# Antibody Fv substitutions against Rhizobium acylphosphatase

Target, acylphosphatase from Rhizobium: MTQRCERMVIDGALDSAALLPWVERHARKLGLEQTVCQADATRLILELTGPEELIDAMEIGCLLGPIDVWVDAIERSVKHG

Starting Fv, with heavy (HC) and light (LC) chains each numbered sequentially: VH: EVQLLESGGDLIQPGGSLRLSCAASGVTLSDYHMSWVRQAPGKGLEWVSIIGIGGRINYADSVKGRFTISRDNSKNTLYLQMHSLRAEDTAVYYCARQHNVYFMDVWGKGTTVTVSS VL: DIVMTQSPSFLSASVGDRVTITCRASQGIRFQLAWYQQKPGKAPKLLIQAAYILESGVPSRFSGSGSGTEFTLTISSLQPEDFATYYCQQFYKKPLTFGQGTKVEIK

Predicted complex (target, then binder):
Amino acid sequence: MTQRCERMVIDGALDSAALLPWVERHARKLGLEQTVCQADATRLILELTGPEELIDAMEIGCLLGPIDVWVDAIERSVKHG
Amino acid sequence: EVQLLESGGDLIQPGGSLRLSCAASGVTLSDYHMSWVRQAPGKGLEWVSIIGIGGRINYADSVKGRFTISRDNSKNTLYLQMHSLRAEDTAVYYCARQHNVYFMDVWGKGTTVTVSS
Amino acid sequence: DIVMTQSPSFLSASVGDRVTITCRASQGIRFQLAWYQQKPGKAPKLLIQAAYILESGVPSRFSGSGSGTEFTLTISSLQPEDFATYYCQQFYKKPLTFGQGTKVEIK
Repeated sequence: MTQRCERMVIDGALDSAALLPWVERHARKLGLEQTVCQADATRLILELTGPEELIDAMEIGCLLGPIDVWVDAIERSVKHG
Repeated sequence: EVQLLESGGDLIQPGGSLRLSCAASGVTLSDYHMSWVRQAPGKGLEWVSIIGIGGRINYADSVKGRFTISRDNSKNTLYLQMHSLRAEDTAVYYCARQHNVYFMDVWGKGTTVTVSS
Repeated sequence: DIVMTQSPSFLSASVGDRVTITCRASQGIRFQLAWYQQKPGKAPKLLIQAAYILESGVPSRFSGSGSGTEFTLTISSLQPEDFATYYCQQFYKKPLTFGQGTKVEIK
């Protein structure tokens, strides 16, 4: 219903071959528009567009994602028009 | 069935050292992040340390420099080496399997450390 | 550090009662909160992950709600085996911190 465009910053030890495929698959499953803005061994930055409730679900999914990563923090911000 | 069994808790004087062990069965410890959590008598829970799958380690400030977490994959065993023990380290120490670095989904039975003159 | 404060610290209730336990965080933690149950002489047991999600094998009478700074654990109809101490734990940032506990006892 209400469309949001949000930036999600994930920091940690993210050196897992399974992480990006999982993130992309989960966003697609939720019907979110997703762009990977930065992805390296310590930081993943996503831009997500869709209903806020589905962006919330995406965040839960990232918290519970592949067991072999180590997440230090996840931060979200709304992109202002 | 996943089981975690701690041992090595003892009565010890301040300044002493102990090594706690956590033997695992039904799970390969090297596939998981693992942590130690302690509970002082009649008190709540306090996170102590975590070791990640890739060997990344964190400690609570209260134990940093005195405690060392490690694991021996060939023995499927997690360790907590404690030095310079203080009365405030008195607690039941639990070994726990982490779901990522977030929360603990399997806990051991605990081993009791008492630091007293 | 993020301080987690539970309310009440102690609760006396009868079998069949609806029980509500509150957990407050000293800063926003979104929904990054877990609940544990601990019976006397036993290790804690995970009940709820991510504020809302029941762990496998946990009875449906348990539920969680809340976000941001205020969270609630509810037992819809208290059973004899539910007399225990309950802890919340945040996983928004390190160090991981627990609430002080809420002891639920028989009235």

All structures and binding effects described here are predicted by computation, not measured in experiments.

## HC His33→Tyr/HC Asn100→Tyr

HC His33, in CDR-H1, hydrogen-bonds to the backbone of target Val69 and rests against Trp70, while HC Asn100, in CDR-H3, contacts Val69. Predicted affinity falls below that of the starting design, which remains the template. The candidate cannot be placed reliably on the target, and neither tyrosine can be blamed alone.

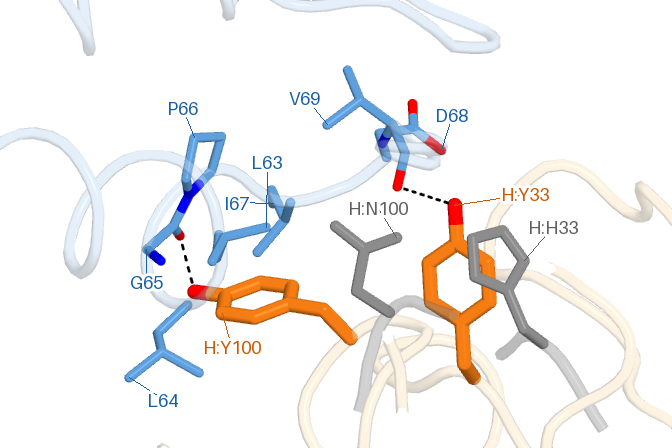
HC His33→Tyr/HC Asn100→Tyr beside target Leu63 to Val69, with old side chains gray, new ones orange and target residues blue. Only one of the repeated predictions is pictured each time, with dashes for its possible hydrogen bonds; the text goes by what most predictions agree on, which may be fewer bonds.

## HC Ile51→Leu/LC Ala50→Met

HC Ile51 (CDR-H2) and LC Ala50 (CDR-L2) graze target Trp70 and Ile60, respectively. This candidate comes out behind in the prediction. Its binding geometry is uncertain, and such faint original contacts do not explain the loss.

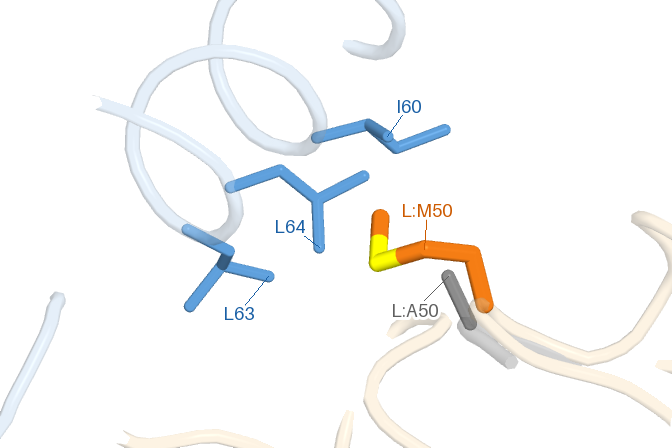
LC Ala50→Met, overlaid on the template's pose, near target Ile60, Leu63 and Leu64.

## HC Tyr102→Asp

The ring of HC Tyr102, in CDR-H3, lies against target Leu63 and Val71. Aspartate is predicted to be tolerated, with about the same affinity, and the template stays. It only brushes Leu63 and Leu64, and LC Phe31 loses its packing against target Glu59 and Leu63. A new hydrogen bond from HC Asn100 to the Leu63 backbone may compensate.

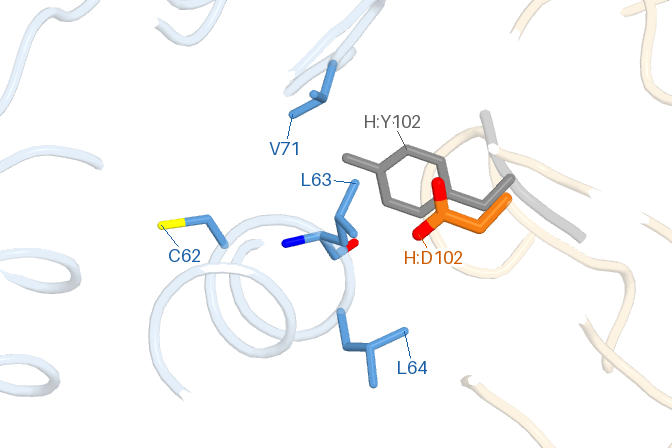
HC Tyr102→Asp near target Leu63, Leu64 and Val71.

## HC Tyr102→Phe/LC Tyr92→Arg

HC Tyr102 contacts target Leu63 and Val71, whereas LC Tyr92, in CDR-L3, scarcely reaches target Asp72. Predicted affinity rises, and the candidate becomes the template. Phenylalanine preserves the ring contacts, while arginine forms a salt bridge with target Glu75 and a hydrogen bond to the Ile74 backbone. These additions plausibly outweigh lost LC Phe31 packing, though neither substitution is tested alone.

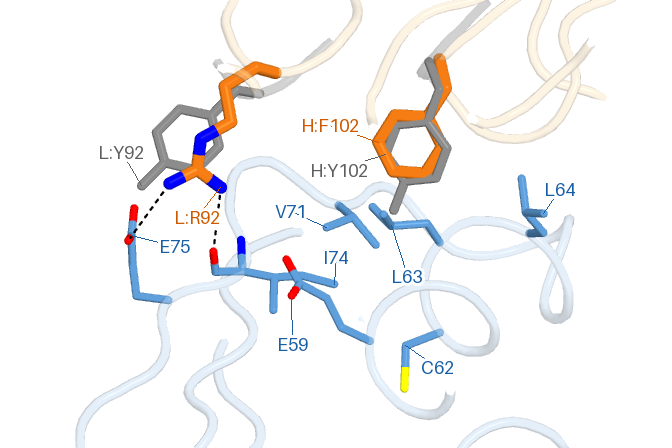
HC Tyr102→Phe/LC Tyr92→Arg with target Leu63, Val71, Ile74 and Glu75.

## HC Asn100→Phe/LC Arg30→His

HC Asn100 now hydrogen-bonds to the target backbone at Pro66 and Val69, and LC Arg30, in CDR-L1, forms a salt bridge with target Glu59. The pair is predicted to be severely damaging. No dependable complex emerges, perhaps because phenylalanine lacks the amide's bonding groups and histidine is mostly uncharged.

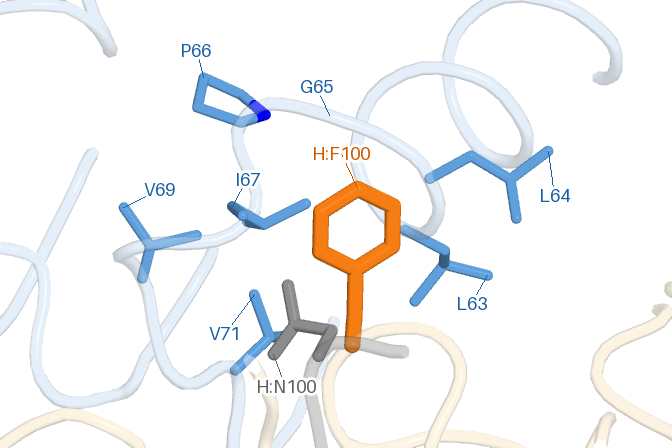
HC Asn100→Phe beside target Pro66, Ile67 and Val69.

## HC Asn100→Thr/HC Phe103→Asp

Within CDR-H3, HC Asn100 bonds to the target's loop backbone and HC Phe103 covers target Leu64. Predicted affinity falls steeply, leaving the binding mode unresolved. Threonine may be too short for those bonds, and aspartate would put a charge against a hydrophobic side chain.

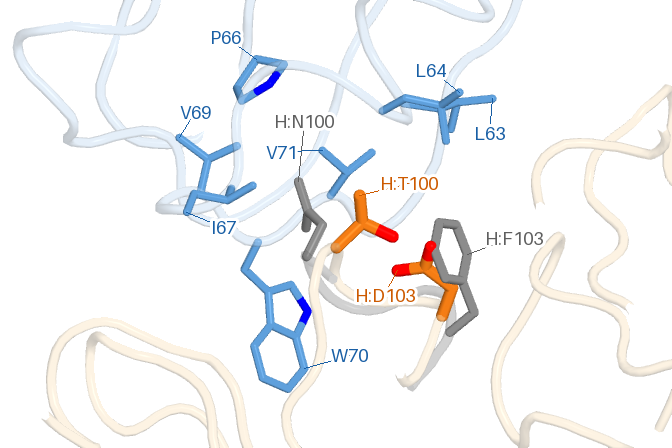
HC Asn100→Thr/HC Phe103→Asp, overlaid on the template's pose, near target Leu64, Pro66 and Val69.

## LC Arg30→Tyr

LC Arg30 lies against target Glu59 and pairs with its charge. With tyrosine there, the Fv is predicted to bind more weakly, so the template stands. The ring contacts target Glu59, Glu75 and Arg76, with hydrogen bonds to Glu75 and the Arg76 backbone. In this setting, these gains apparently fail to repay the lost salt bridge.

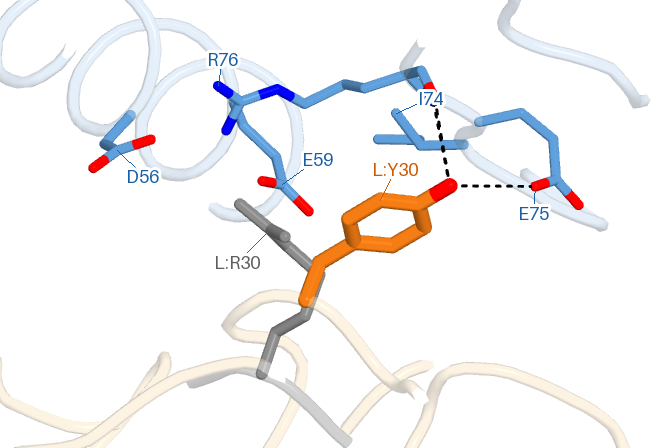
LC Arg30→Tyr among target Asp56, Glu59, Glu75 and Arg76.

## HC Val101→Thr/LC Tyr52→Phe

HC Val101, in CDR-H3, touches target Trp70 and Val71, and LC Tyr52, in CDR-L2, meets target Ile60. The candidate comes out ahead in the prediction and is carried forward. Threonine, similar to valine in shape, keeps the Trp70 contact and adds a hydrogen bond to the Val71 backbone. Phenylalanine stays on Ile60, while LC Arg92 loses its backbone bond. The added bond is a plausible cause, but the two substitutions are not separated.

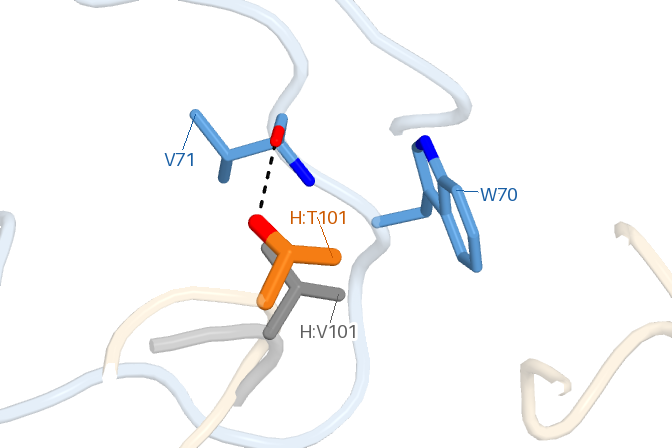
HC Val101→Thr against target Trp70 and Val71.

## HC Phe102→Thr/LC Ile53→Phe

HC Phe102 spans target Leu63 and Val71, and LC Ile53, in CDR-L2, sits against target Leu64. Much weaker binding is predicted. Threonine contacts Leu63 and Leu64 but gives up Val71, and the new phenylalanine only skims Ile60. LC Gln49 and LC Phe52 also lose their packing, suggesting a poorer fit along the target helix.

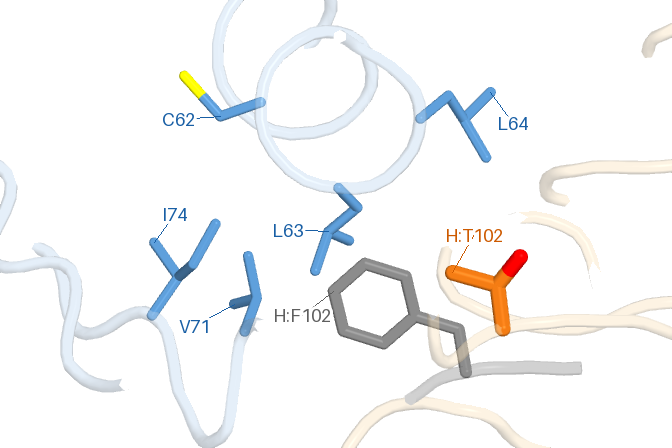
HC Phe102→Thr near target Leu63, Leu64 and Val71.

## LC Arg30→Tyr with HC Thr101 and LC Phe52

In the current template, LC Arg30 forms salt bridges with target Glu59 and Glu75 and bonds to the Ile74 backbone. Predicted affinity rises sharply with tyrosine, which enters the template. Its own contacts match those seen earlier, but now LC Phe31 gains packing and a backbone hydrogen bond with Glu59, and HC Asn100 bonds to the backbone of target Ile67. The reversal probably reflects how the surrounding loops settle, so a substitution's value can depend on its background.

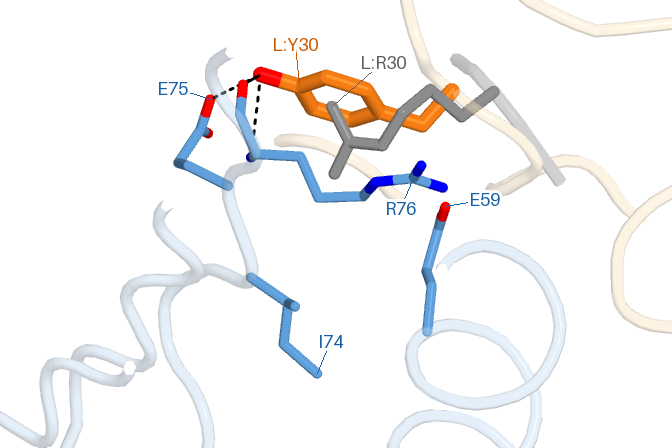
LC Arg30→Tyr with target Glu59, Ile74, Glu75 and Arg76.

## HC His99→Tyr/LC Gln32→Leu

HC His99, in CDR-H3, bonds to the backbone of target Leu63 and touches Leu64. LC Gln32, in CDR-L1, contacts Leu63 and hydrogen-bonds to target Glu59 and the Ile74 backbone. This candidate comes out far behind in the prediction. The Fv shifts, tyrosine bonds to the Leu64 backbone instead, and leucine keeps only glancing contacts. Disrupted hydrogen bonding, which extends to HC Asn100, is a likely cause.

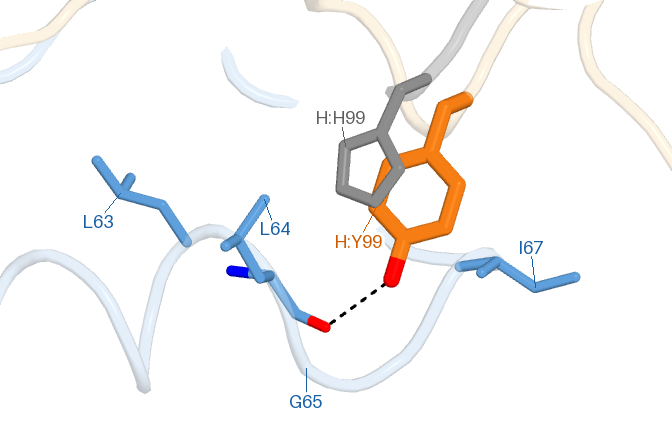
HC His99→Tyr beside target Leu63, Leu64 and Ile67.

## HC Ile51→Asn/HC Gly52→Asn

Both CDR-H2 residues make only marginal contact with target Trp70. The asparagines are predicted to be highly damaging, and the Fv has no well-defined placement. Their effect may be indirect, through the shape of the loop.

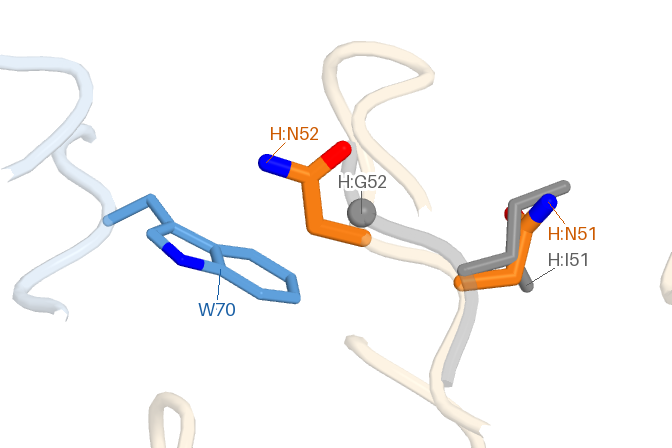
HC Ile51→Asn/HC Gly52→Asn near target Trp70.

## HC His99→Ala

HC His99, which engages the target Leu63 backbone and Leu64, is here replaced alone. Predicted affinity falls a long way. Alanine loses both interactions and merely grazes target Ile67, while HC Asn100 loses its backbone bonds to Ile67 and Val69. Histidine thus appears both to grip the target and to position its neighbor.

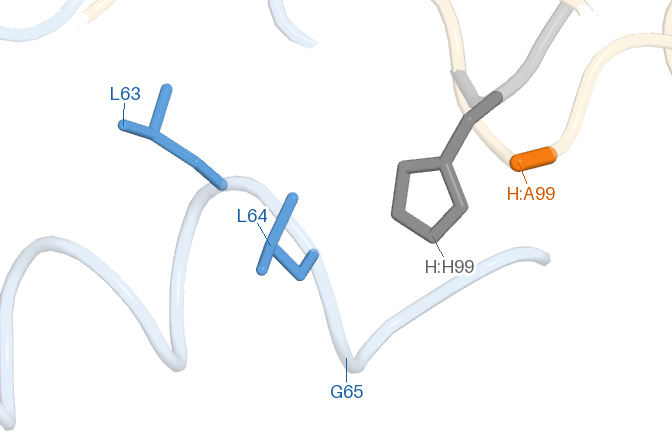
HC His99→Ala beside target Leu63, Leu64 and Gly65.

## HC Arg56→Pro/HC Thr101→Leu

HC Arg56, in CDR-H2, lies against target Ala13 and Trp70, while HC Thr101 contacts Trp70 and bonds to the target Val71 backbone. The candidate is predicted to bind far more weakly, with no trustworthy orientation. Proline may distort CDR-H2, and leucine replaces a hydroxyl with extra bulk.

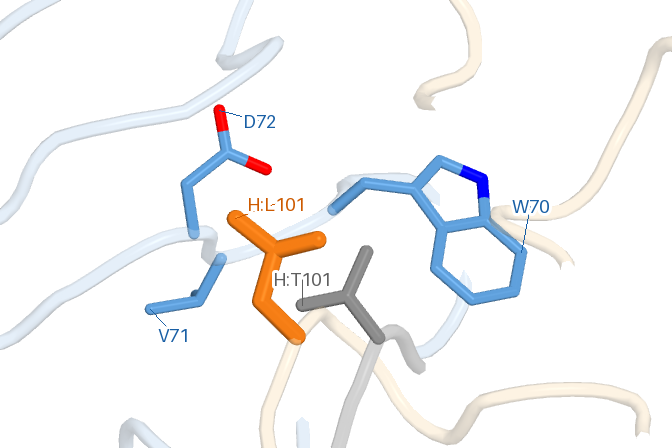
HC Thr101→Leu with target Trp70, Val71 and Asp72.

## LC Phe91→Asp/LC Lys94→Ala

In CDR-L3, LC Phe91 rests on target Leu63 and LC Lys94 lightly touches target Trp70, Val71 and Asp72. A large fall in predicted affinity follows, and the complex cannot be modelled reliably. Removing hydrophobic cover while making the loop more negative probably suits neither Leu63 nor the nearby acidic residues.

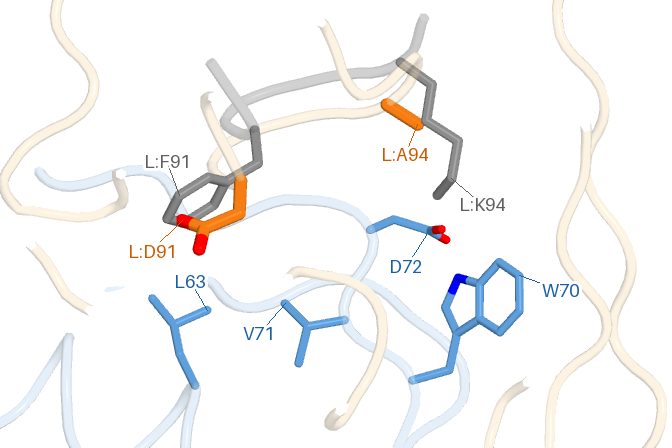
LC Phe91→Asp/LC Lys94→Ala near target Leu63, Trp70 and Asp72.

## HC Ile50→Val

HC Ile50, in CDR-H2, presses against target Trp70. Shortening it by one carbon is predicted to be strongly damaging. Valine still reaches Trp70, but HC Thr101 loses packing against target Val71, and both HC Asn100 and LC Tyr30 lose hydrogen bonding. The local contact does not explain so large an effect, although isoleucine may help seat the whole Fv.

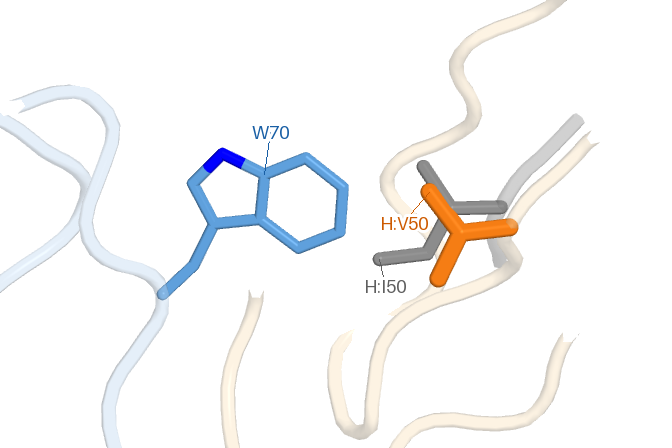
HC Ile50→Val against target Trp70.

## HC Gly52→Leu

HC Gly52 lies just within reach of target Trp70. Leucine puts the candidate far behind in the prediction, without a credible bound arrangement. Together with the earlier asparagine pair, this suggests that the position lacks room for a bulky side chain or needs glycine's backbone freedom.

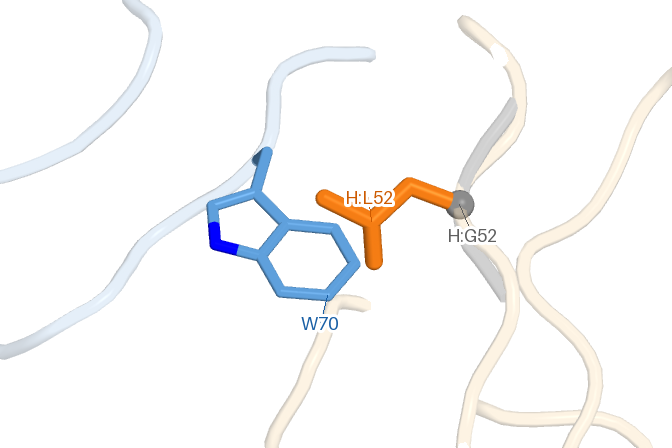
HC Gly52→Leu, overlaid on the template's pose, near target Trp70.

## HC His33→Phe/LC Phe52→Val

HC His33 bonds to the target Val69 backbone and contacts Trp70, and LC Phe52 lies on target Ile60. The pair is predicted to be advantageous and is retained. Phenylalanine keeps the Trp70 contact without the hydrogen bond, and valine largely withdraws from Ile60. LC Ile53 now meets Ile60, and HC Ile53 reaches target Asp68. Better overall packing may explain the gain, but neither substitution is isolated. The earlier tyrosine at HC 33 came with a change at HC Asn100, so it offers no clean comparison.

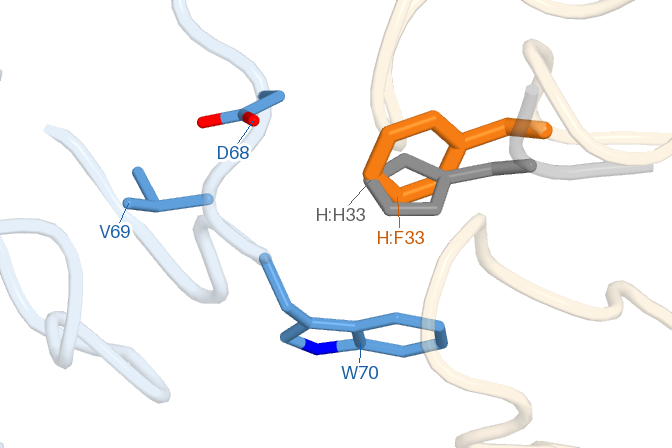
HC His33→Phe beside target Asp68, Val69 and Trp70.

## The combined substitutions

The best design carries HC His33→Phe/Val101→Thr/Tyr102→Phe and LC Arg30→Tyr/Tyr52→Val/Tyr92→Arg. It is predicted to bind far more tightly than the starting Fv, and its interface is modelled with confidence.

Final sequence: VH: EVQLLESGGDLIQPGGSLRLSCAASGVTLSDYFMSWVRQAPGKGLEWVSIIGIGGRINYADSVKGRFTISRDNSKNTLYLQMHSLRAEDTAVYYCARQHNTFFMDVWGKGTTVTVSS VL: DIVMTQSPSFLSASVGDRVTITCRASQGIYFQLAWYQQKPGKAPKLLIQAAVILESGVPSRFSGSGSGTEFTLTISSLQPEDFATYYCQQFRKKPLTFGQGTKVEIK

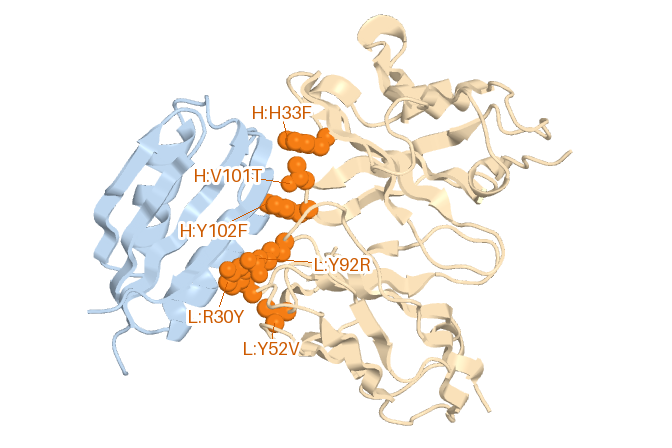
The final complex, with the target pale blue, the binder pale orange and side chains that differ from the start as orange spheres.

The predictions favor close, largely hydrophobic packing around target Trp70, supplied by HC Phe33 and HC Ile50 alongside HC Arg56 and HC Asn58, with glycine kept at HC 52. The target's helical patch of Ile60, Leu63 and Leu64 suits nonpolar partners: HC Phe102, HC Phe103, LC Phe31, LC Ile53 and LC Phe91.

Exposed target backbone at Leu63, Val69 and Val71 is matched by the polar run of HC His99, Asn100 and Thr101. Acidic target residues favor positive or hydrogen-bonding partners, with HC Arg56 at Asp72, LC Gln32 at Glu59, and LC Arg92 and LC Tyr30 at Glu75, although the tyrosine's benefit depends on its background.

The predictions most clearly disfavor trimming HC Ile50 or HC His99 and enlarging HC Gly52. Paired substitutions also argue, less directly, against replacing HC Asn100 or LC Gln32 and against aspartate at HC 103 or LC 91, even though it is tolerated at HC 102.